Student: A leucine on one of the target's helices sits in a cluster of antibody side chains in the starting model. The target is a DNA-binding helix-turn-helix domain-containing protein from the FCB group, and the binder is an antibody Fv.

The target sequence is MPPIEKDRIERAARIYASNHAAGLALGIAPGSFGRLCRRYGIETPQARKRRHRSEWKRDSLLEIE

The starting binder is VH: QVQLVQSGAEVKKPGSSVKVSCKASGGTLIYSGVSWVRQAPGQGLEWMGWIFPLVDTRNYAQKFQGRVIITADESSNTAYMELNSLKSEDTAVYYCAKTPDPTYDSDSDFGYTAFDIWGQGTMVTVSS VL: DIVLTQTPLSLPVSLGDQASISCRSSQSLLDSDGSGRPHWYLQKPGQSPKLLIYKASNRFSGVPDRFSGSGSGTDFTLKISRVEAEDLGVYFCSQFGSDFPYTFGAGTKLELK

How should I read the comparisons?

Tutor: Every structure and outcome here is computed, and nothing is measured in a lab. HC and LC mark the binder's heavy and light chains, each numbered sequentially. That leucine is target L24, met by HC W50, F52 and T113 and LC F96. Each trial modifies the best design so far, the incumbent, and is compared with it.

Student: In CDR-L1, LC S35 rests against target H20. Does LC S35H improve affinity?

Tutor: No, predicted affinity is steady, so the starting design remains the incumbent. The histidine lies against target H20 much as the serine does, and HC L54 loses its packing with target R11. The larger side chain apparently adds nothing useful.

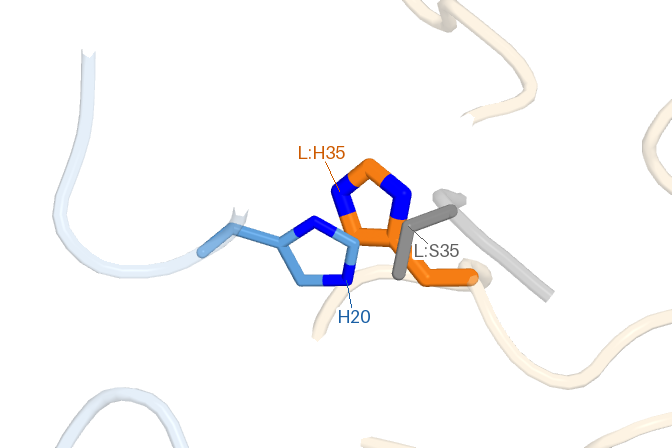
LC S35H is shown near target H20, with the old side chain gray, the new one orange and target residues blue. Each close-up shows one of several predicted models, with close polar atoms joined by dashes; only those that persist from model to model count as bonds in the text.

Student: HC L54, in CDR-H2, packs against target R11, I15 and Y16, with a backbone hydrogen bond to R11. HC S106 grazes target A17 and K49, and LC S35 meets target H20. Would a variant with HC L54F, HC S106T and LC S35N be preferred?

Tutor: Yes, it is predicted to bind better, and all three mutations carry forward. HC F54 keeps the leucine's contacts, HC T106 only grazes target K49, and LC N35 adds a hydrogen bond to target H20. Elsewhere, HC T57 reaches target L26 and HC T103 reaches target Y16. An amide is a plausible partner for histidine, but no single mutation can take the credit.

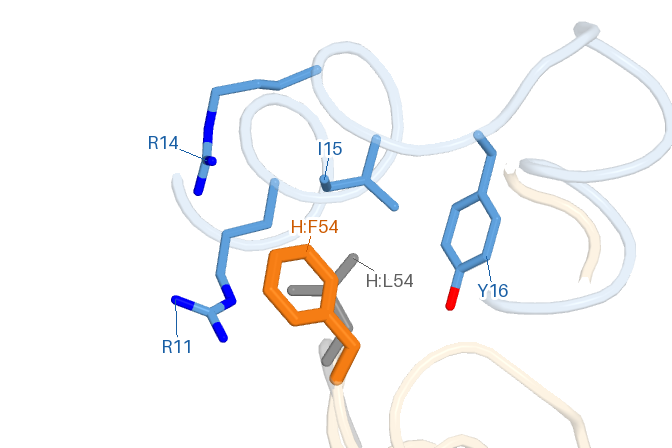
HC L54F is shown with target R11, R14, I15 and Y16.

Student: In CDR-H3, HC P102 leans on target Y16 and makes a backbone-to-backbone hydrogen bond with target A17. Is HC P102G likely to gain or lose affinity?

Tutor: It is predicted to gain, and the glycine joins the incumbent. The bond to A17 survives, while the packing on Y16 goes, as do the HC Y31 hydrogen bond and HC T103 contact with Y16. Those losses don't explain a gain. Perhaps removing the rigid ring lets the loop settle more comfortably.

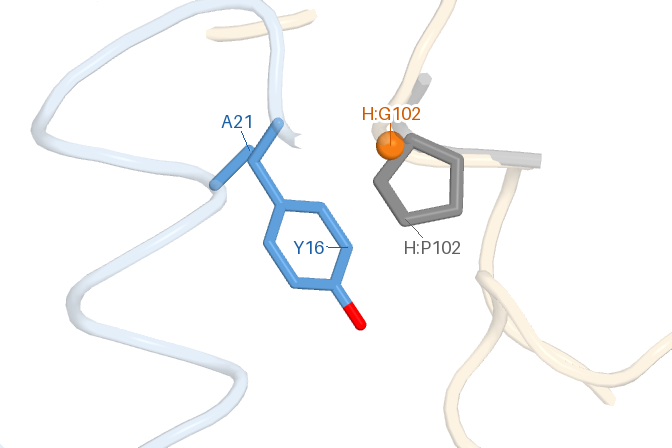
HC P102G is shown with target Y16 and A21.

Student: HC F52 covers target L24 and A25, while LC L30 and P101 have no stable contact with the target. My colleague thinks HC F52Y, LC L30V and LC P101R together weaken binding. Is that true?

Tutor: No, the modelled binding is stronger, and all three are kept. HC Y52 covers the same residues, and neither LC replacement settles against the target. HC Y112 and LC F100 now meet target L24 as HC W50 draws back, and HC Y31 regains its backbone hydrogen bond to target Y16. Repacking around L24 may be the benefit, though which mutation causes it is unclear.

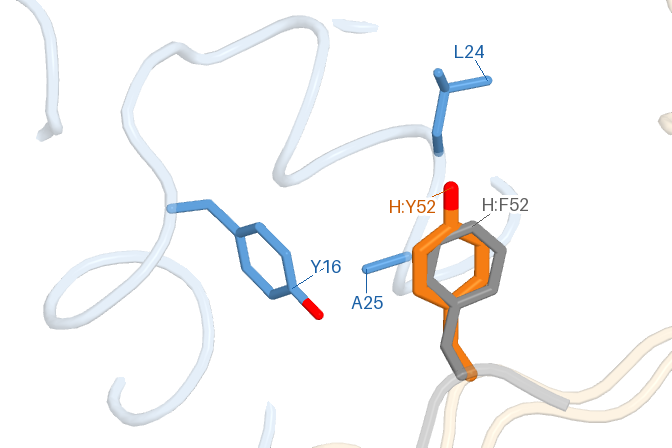
HC F52Y is shown with target Y16, L24 and A25.

Student: In CDR-H3, HC Y104 brushes target A17, HC D109 brushes target H20, and HC Y112 lies across target H20, A21 and L24. Could HC Y104T, D109N and Y112F give a tighter hold?

Tutor: No, the predicted hold stays similar, and the incumbent stands. HC T104 still brushes A17, HC N109 makes no lasting contact, and HC F112 keeps only H20. The tyrosine's reach to A21 and L24 seems dispensable.

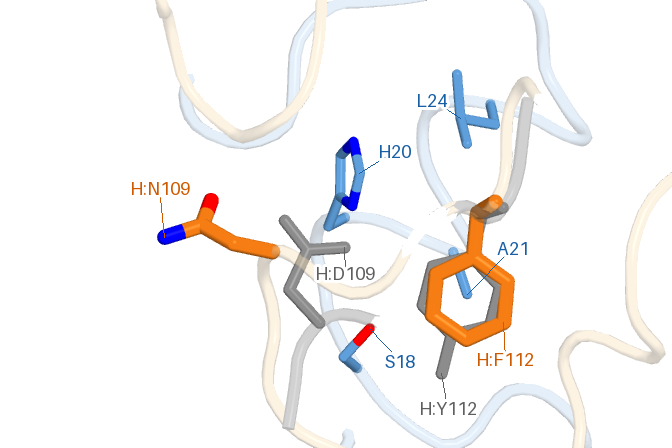
HC Y112F and D109N are shown with target S18, H20, A21 and L24.

Student: HC Y52 sits on target L24 and A25. HC F54 packs against target R11 and I15 and bonds to R11 through the backbone, while HC T103 also touches I15. Do HC Y52L, F54M and T103I improve affinity?

Tutor: No, predicted affinity drops sharply, and the variant is discarded. The model cannot place it on the target with confidence, so there are no new contacts to interpret. Swapping two neighbouring rings for aliphatic chains may spoil the fit of CDR-H2, but HC T103I could also be responsible.

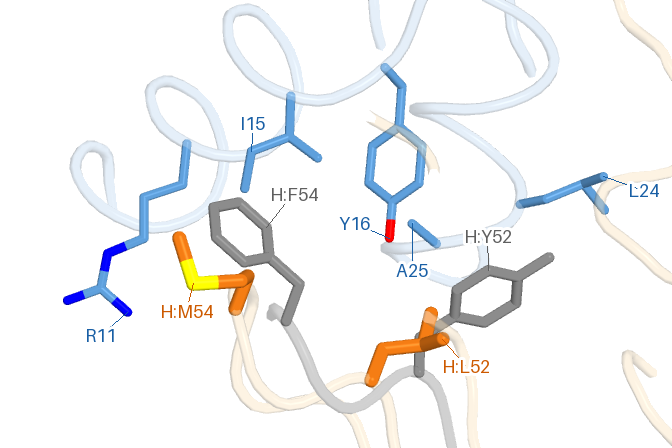
HC F54M and Y52L are shown with target R11, I15, Y16, L24 and A25.

Student: HC F54 meets target R11 and I15, LC N35 hydrogen-bonds to target H20, and LC F100, in CDR-L3, spans target L24, G27 and I28. Would HC F54L with LC N35A and F100A be preferred?

Tutor: No, the incumbent is predicted to bind better. HC L54 keeps the phenylalanine's contacts and adds target Y16, but neither alanine holds on to the target. The HC Y31 bond to target Y16 and the LC D33 contact with target P30 also vanish. I suspect the alanines, which remove a polar partner and a broad hydrophobic face, though neither is tested alone.

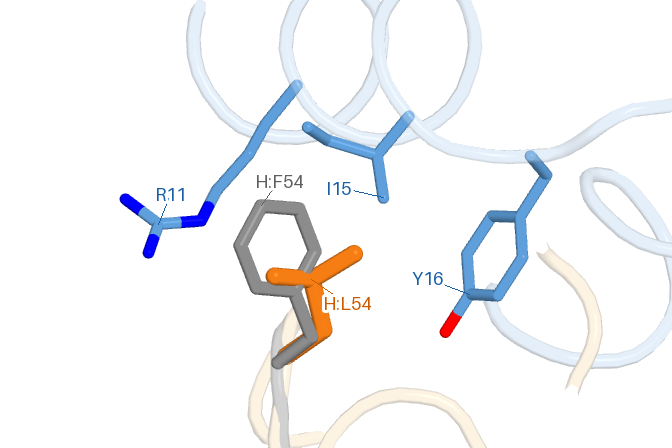
HC F54L is shown with target R11, I15 and Y16.

Student: HC I30 barely reaches target Y16, HC F54 lies on target R11 and I15, and HC D105 forms a salt bridge with target K49. Are HC I30T, F54A and D105Y likely to gain or lose affinity?

Tutor: Likely neither; predicted affinity holds, and the incumbent stays. HC T30 remains marginal, and HC A54 keeps only the backbone bond to R11. HC Y105 trades the salt bridge for packing on target A17 and K49, and LC D33 gains a backbone hydrogen bond to target H20. Either the ring at HC 54 matters little or the other changes compensate.

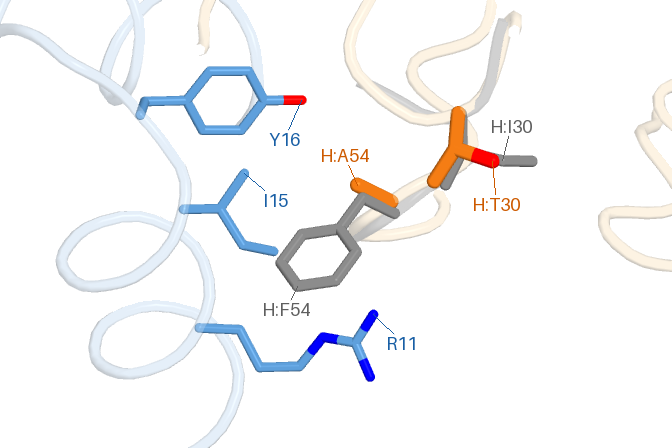
HC F54A and I30T are shown with target R11, I15 and Y16.

Student: HC G102 offers just its backbone bond to target A17. My colleague expects HC G102K to bind more poorly. Do you agree?

Tutor: Yes, the prediction sides with your colleague, so the glycine stays. The lysine retains that bond but finds no additional partner, and LC D33 loses target P30. A long, charged side chain is probably awkward where the loop runs so close to the target.

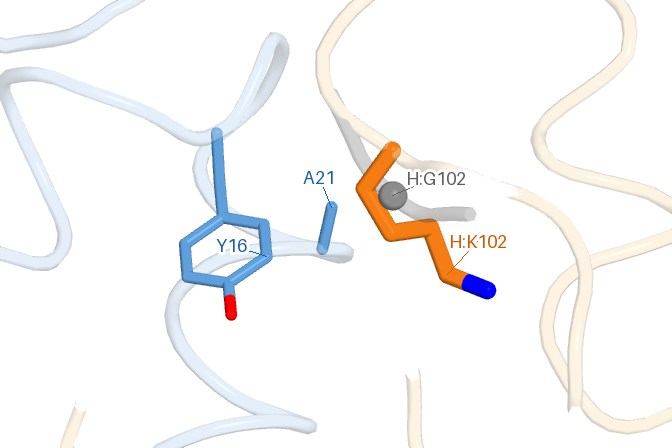
HC G102K is shown with target Y16 and A21.

Student: HC Y52 contacts target L24 and A25, HC F54 contacts target R11 and I15, and HC D107 has no consistent partner. Could HC Y52F, F54L and D107G tighten the hold?

Tutor: No, the modelled hold is similar, leaving the incumbent in place. HC F52 and L54 preserve the old contacts, L54 adds target Y16, and HC G107 stays clear. Nearby contacts shuffle, with HC W50 replacing HC Y112 on target L24, for example. Since both CDR-H2 reversions are tolerated here, the earlier gains may owe more to their companion mutations.

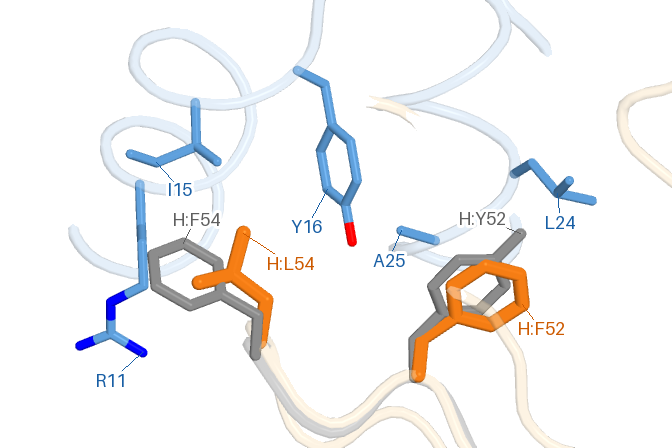
HC F54L and Y52F are shown with target R11, I15, Y16, L24 and A25.

Student: HC T57 hydrogen-bonds to target R8 and the backbone of target A25, and touches target L26. HC Y52 covers target L24 and A25, and HC G102 bonds to target A17. Do HC Y52N, T57V and G102K improve affinity?

Tutor: No, computed affinity falls, and none is kept. HC N52 bonds to the A25 backbone but leaves L24, as does LC F100. HC V57, lacking a hydroxyl, keeps only L26. HC K102 now presses against target Y16, A21, L24 and A25, and HC D56 gains a salt bridge to target R8. The lysine is unfavorable by itself, so the other two mutations can't be judged from this result.

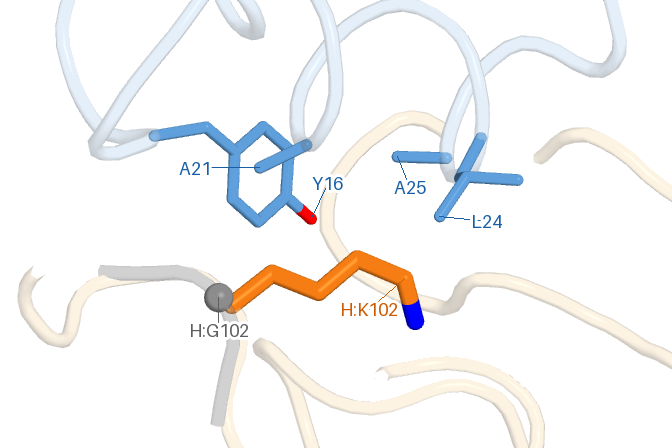
HC G102K is shown with target Y16, A21, L24 and A25.

Student: In CDR-H1, HC Y31 packs against target I15 and Y16, with a backbone hydrogen bond to Y16. Would HC Y31D be preferred over the incumbent?

Tutor: No, the incumbent has the better predicted binding. The aspartate only skims both residues and loses the bond, although LC D33 gains one to target H20. A short, charged group is probably a poor substitute for a ring on this largely nonpolar patch.

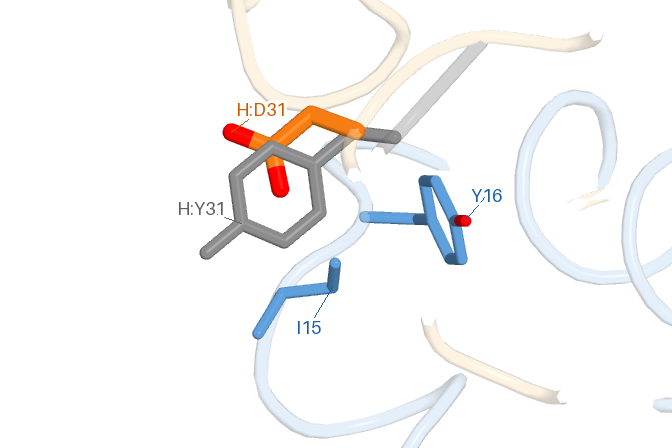
HC Y31D is shown with target I15 and Y16.

Student: LC F96, in CDR-L3, rests on target L24. Is LC F96W likely to gain or lose affinity?

Tutor: It is expected to lose, so the phenylalanine remains. The tryptophan still touches L24, and HC T57 picks up packing on target A25, but LC F100 loses L24. The larger ring may crowd its neighbour away from the leucine.

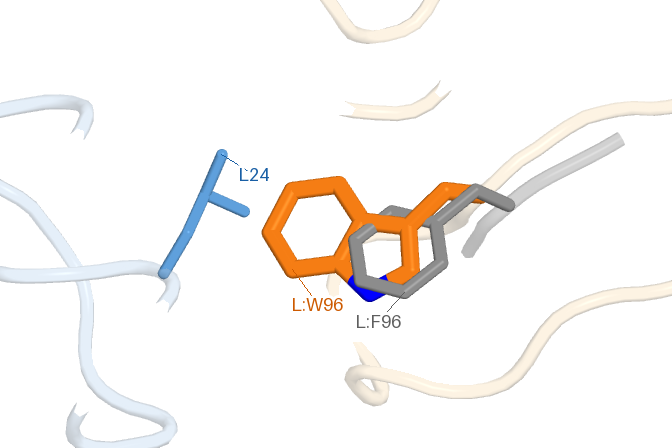
LC F96W is shown with target L24.

Student: HC Y104 skims target A17, LC D33 packs on target P30, and LC S98 has no regular contact. My colleague thinks HC Y104P with LC D33S and S98V binds more poorly. Is that so?

Tutor: No, predicted binding is comparable, and the incumbent is unchanged. HC P104 packs on A17, LC S33 keeps P30 and adds a backbone hydrogen bond to target H20, and LC V98 stays out of contact. HC W50 also settles on target G27. These positions appear tolerant, with little to gain from the extra contacts.

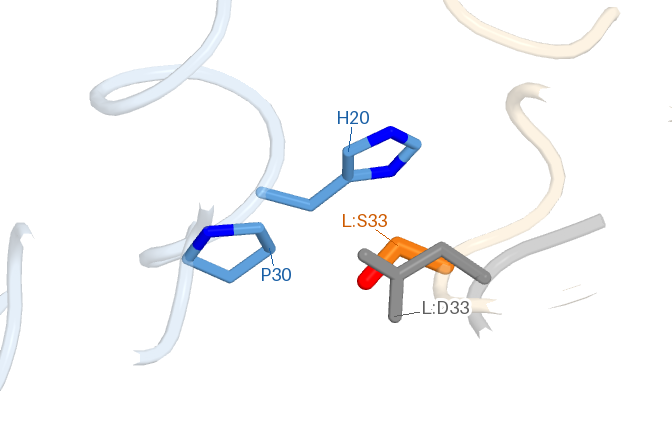
LC D33S is shown with target H20 and P30.

Student: HC W50 lightly touches target L24, A25 and G27, HC F54 packs on target R11 and I15, and HC G102 bonds to target A17. Could HC W50T, F54D and G102L give a tighter hold?

Tutor: No, the predicted hold is looser, and the variant is dropped. HC T50 loses touch, while HC D54 forms a salt bridge with R11 and a hydrogen bond to target Y16. HC L102 packs against target Y16, A21 and L24. However, HC Y31 loses its bond to Y16, and HC T57 lets go of target R8 and L26. Bulk at HC 102 may displace these neighbours, though the three mutations can't be separated.

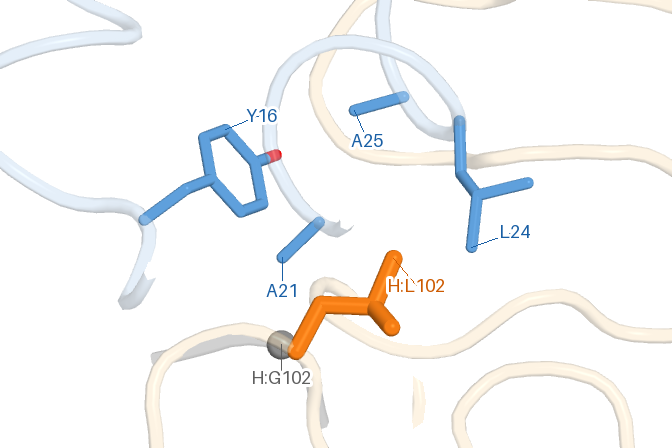
HC G102L is shown with target Y16, A21, L24 and A25.

Student: HC D105 packs against target K49 and forms a salt bridge with it. Does HC D105S improve affinity?

Tutor: No, computed affinity is steady, and the aspartate stays. The serine merely grazes target A17 and K49. The salt bridge seems to be worth little, perhaps because water competes for both charges.

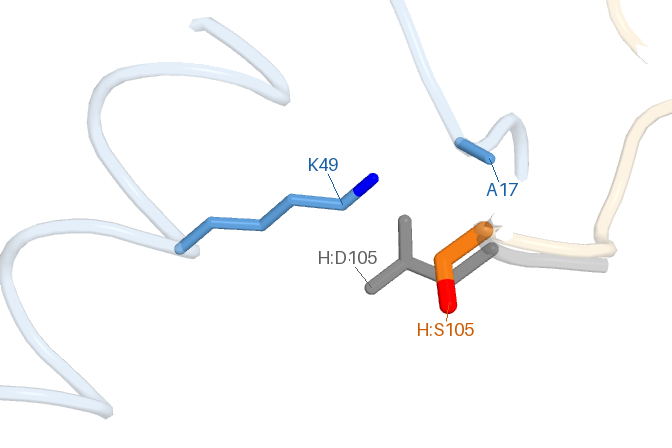
HC D105S is shown with target A17 and K49.

Student: HC Y112 lies against target H20, A21 and L24. Would HC Y112E be preferred?

Tutor: No, neither version is predicted to bind better, so the incumbent stands. The glutamate keeps only H20, while HC T103 gains target Y16 and LC D33 bonds to target H20. As with phenylalanine here, losing A21 and L24 seems affordable, perhaps because other side chains still cover the leucine.

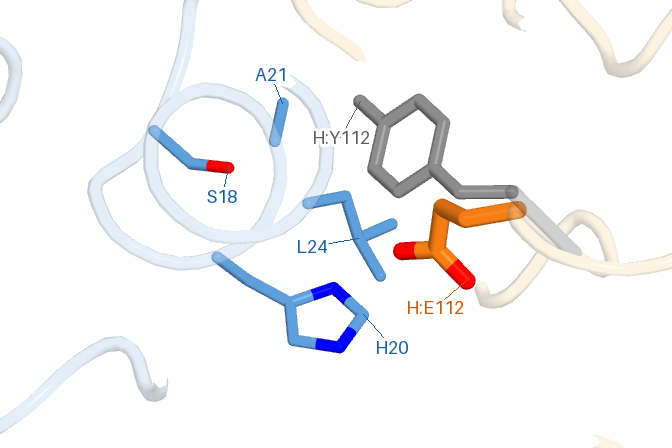
HC Y112E is shown with target S18, H20, A21 and L24.

Student: Which design is best overall?

Tutor: The incumbent carrying HC F52Y, L54F, P102G and S106T with LC L30V, S35N and P101R. It is predicted to bind far better than the start, and its interface is modelled with confidence.

Its sequence is VH: QVQLVQSGAEVKKPGSSVKVSCKASGGTLIYSGVSWVRQAPGQGLEWMGWIYPFVDTRNYAQKFQGRVIITADESSNTAYMELNSLKSEDTAVYYCAKTPDGTYDTDSDFGYTAFDIWGQGTMVTVSS VL: DIVLTQTPLSLPVSLGDQASISCRSSQSLVDSDGNGRPHWYLQKPGQSPKLLIYKASNRFSGVPDRFSGSGSGTDFTLKISRVEAEDLGVYFCSQFGSDFRYTFGAGTKLELK

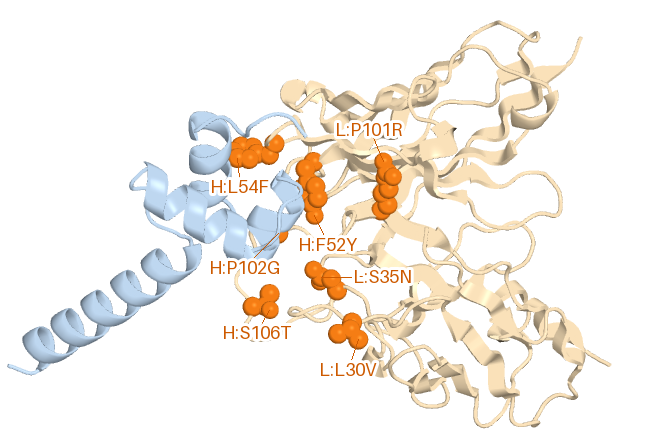
The whole final complex is shown with the target pale blue, the binder pale orange and side chains that differ from the start as orange spheres.

Student: What does this target want from a binder?

Tutor: The predictions favor well-fitted aromatic cover on two patches. Target I15 and Y16 suit tyrosine at HC 31. Target L24 and its neighbours suit phenylalanine at LC 96 and, on evidence from combined mutations only, phenylalanine at LC 100 and tyrosine or phenylalanine at HC 52. Glycine is favored at HC 102, where the backbone meets target A17.

The best model also has HC V55 against target A12, A25 and L26, the HC T57 hydroxyl available to target R8 and A25, and LC N35 bonding to target H20, though their individual worth is unresolved. HC 54 can accept phenylalanine, leucine or even alanine in some combinations, and HC 104, 105 and 112 look permissive.

The predictions argue against aspartate at HC 31, tryptophan at LC 96, bulky side chains at HC 102, and replacing the rings at HC 52 and 54 along with HC T103. They also give little reason to chase salt bridges, since those gained at target R8 and R11 rescue neither variant and the one at target K49 is expendable.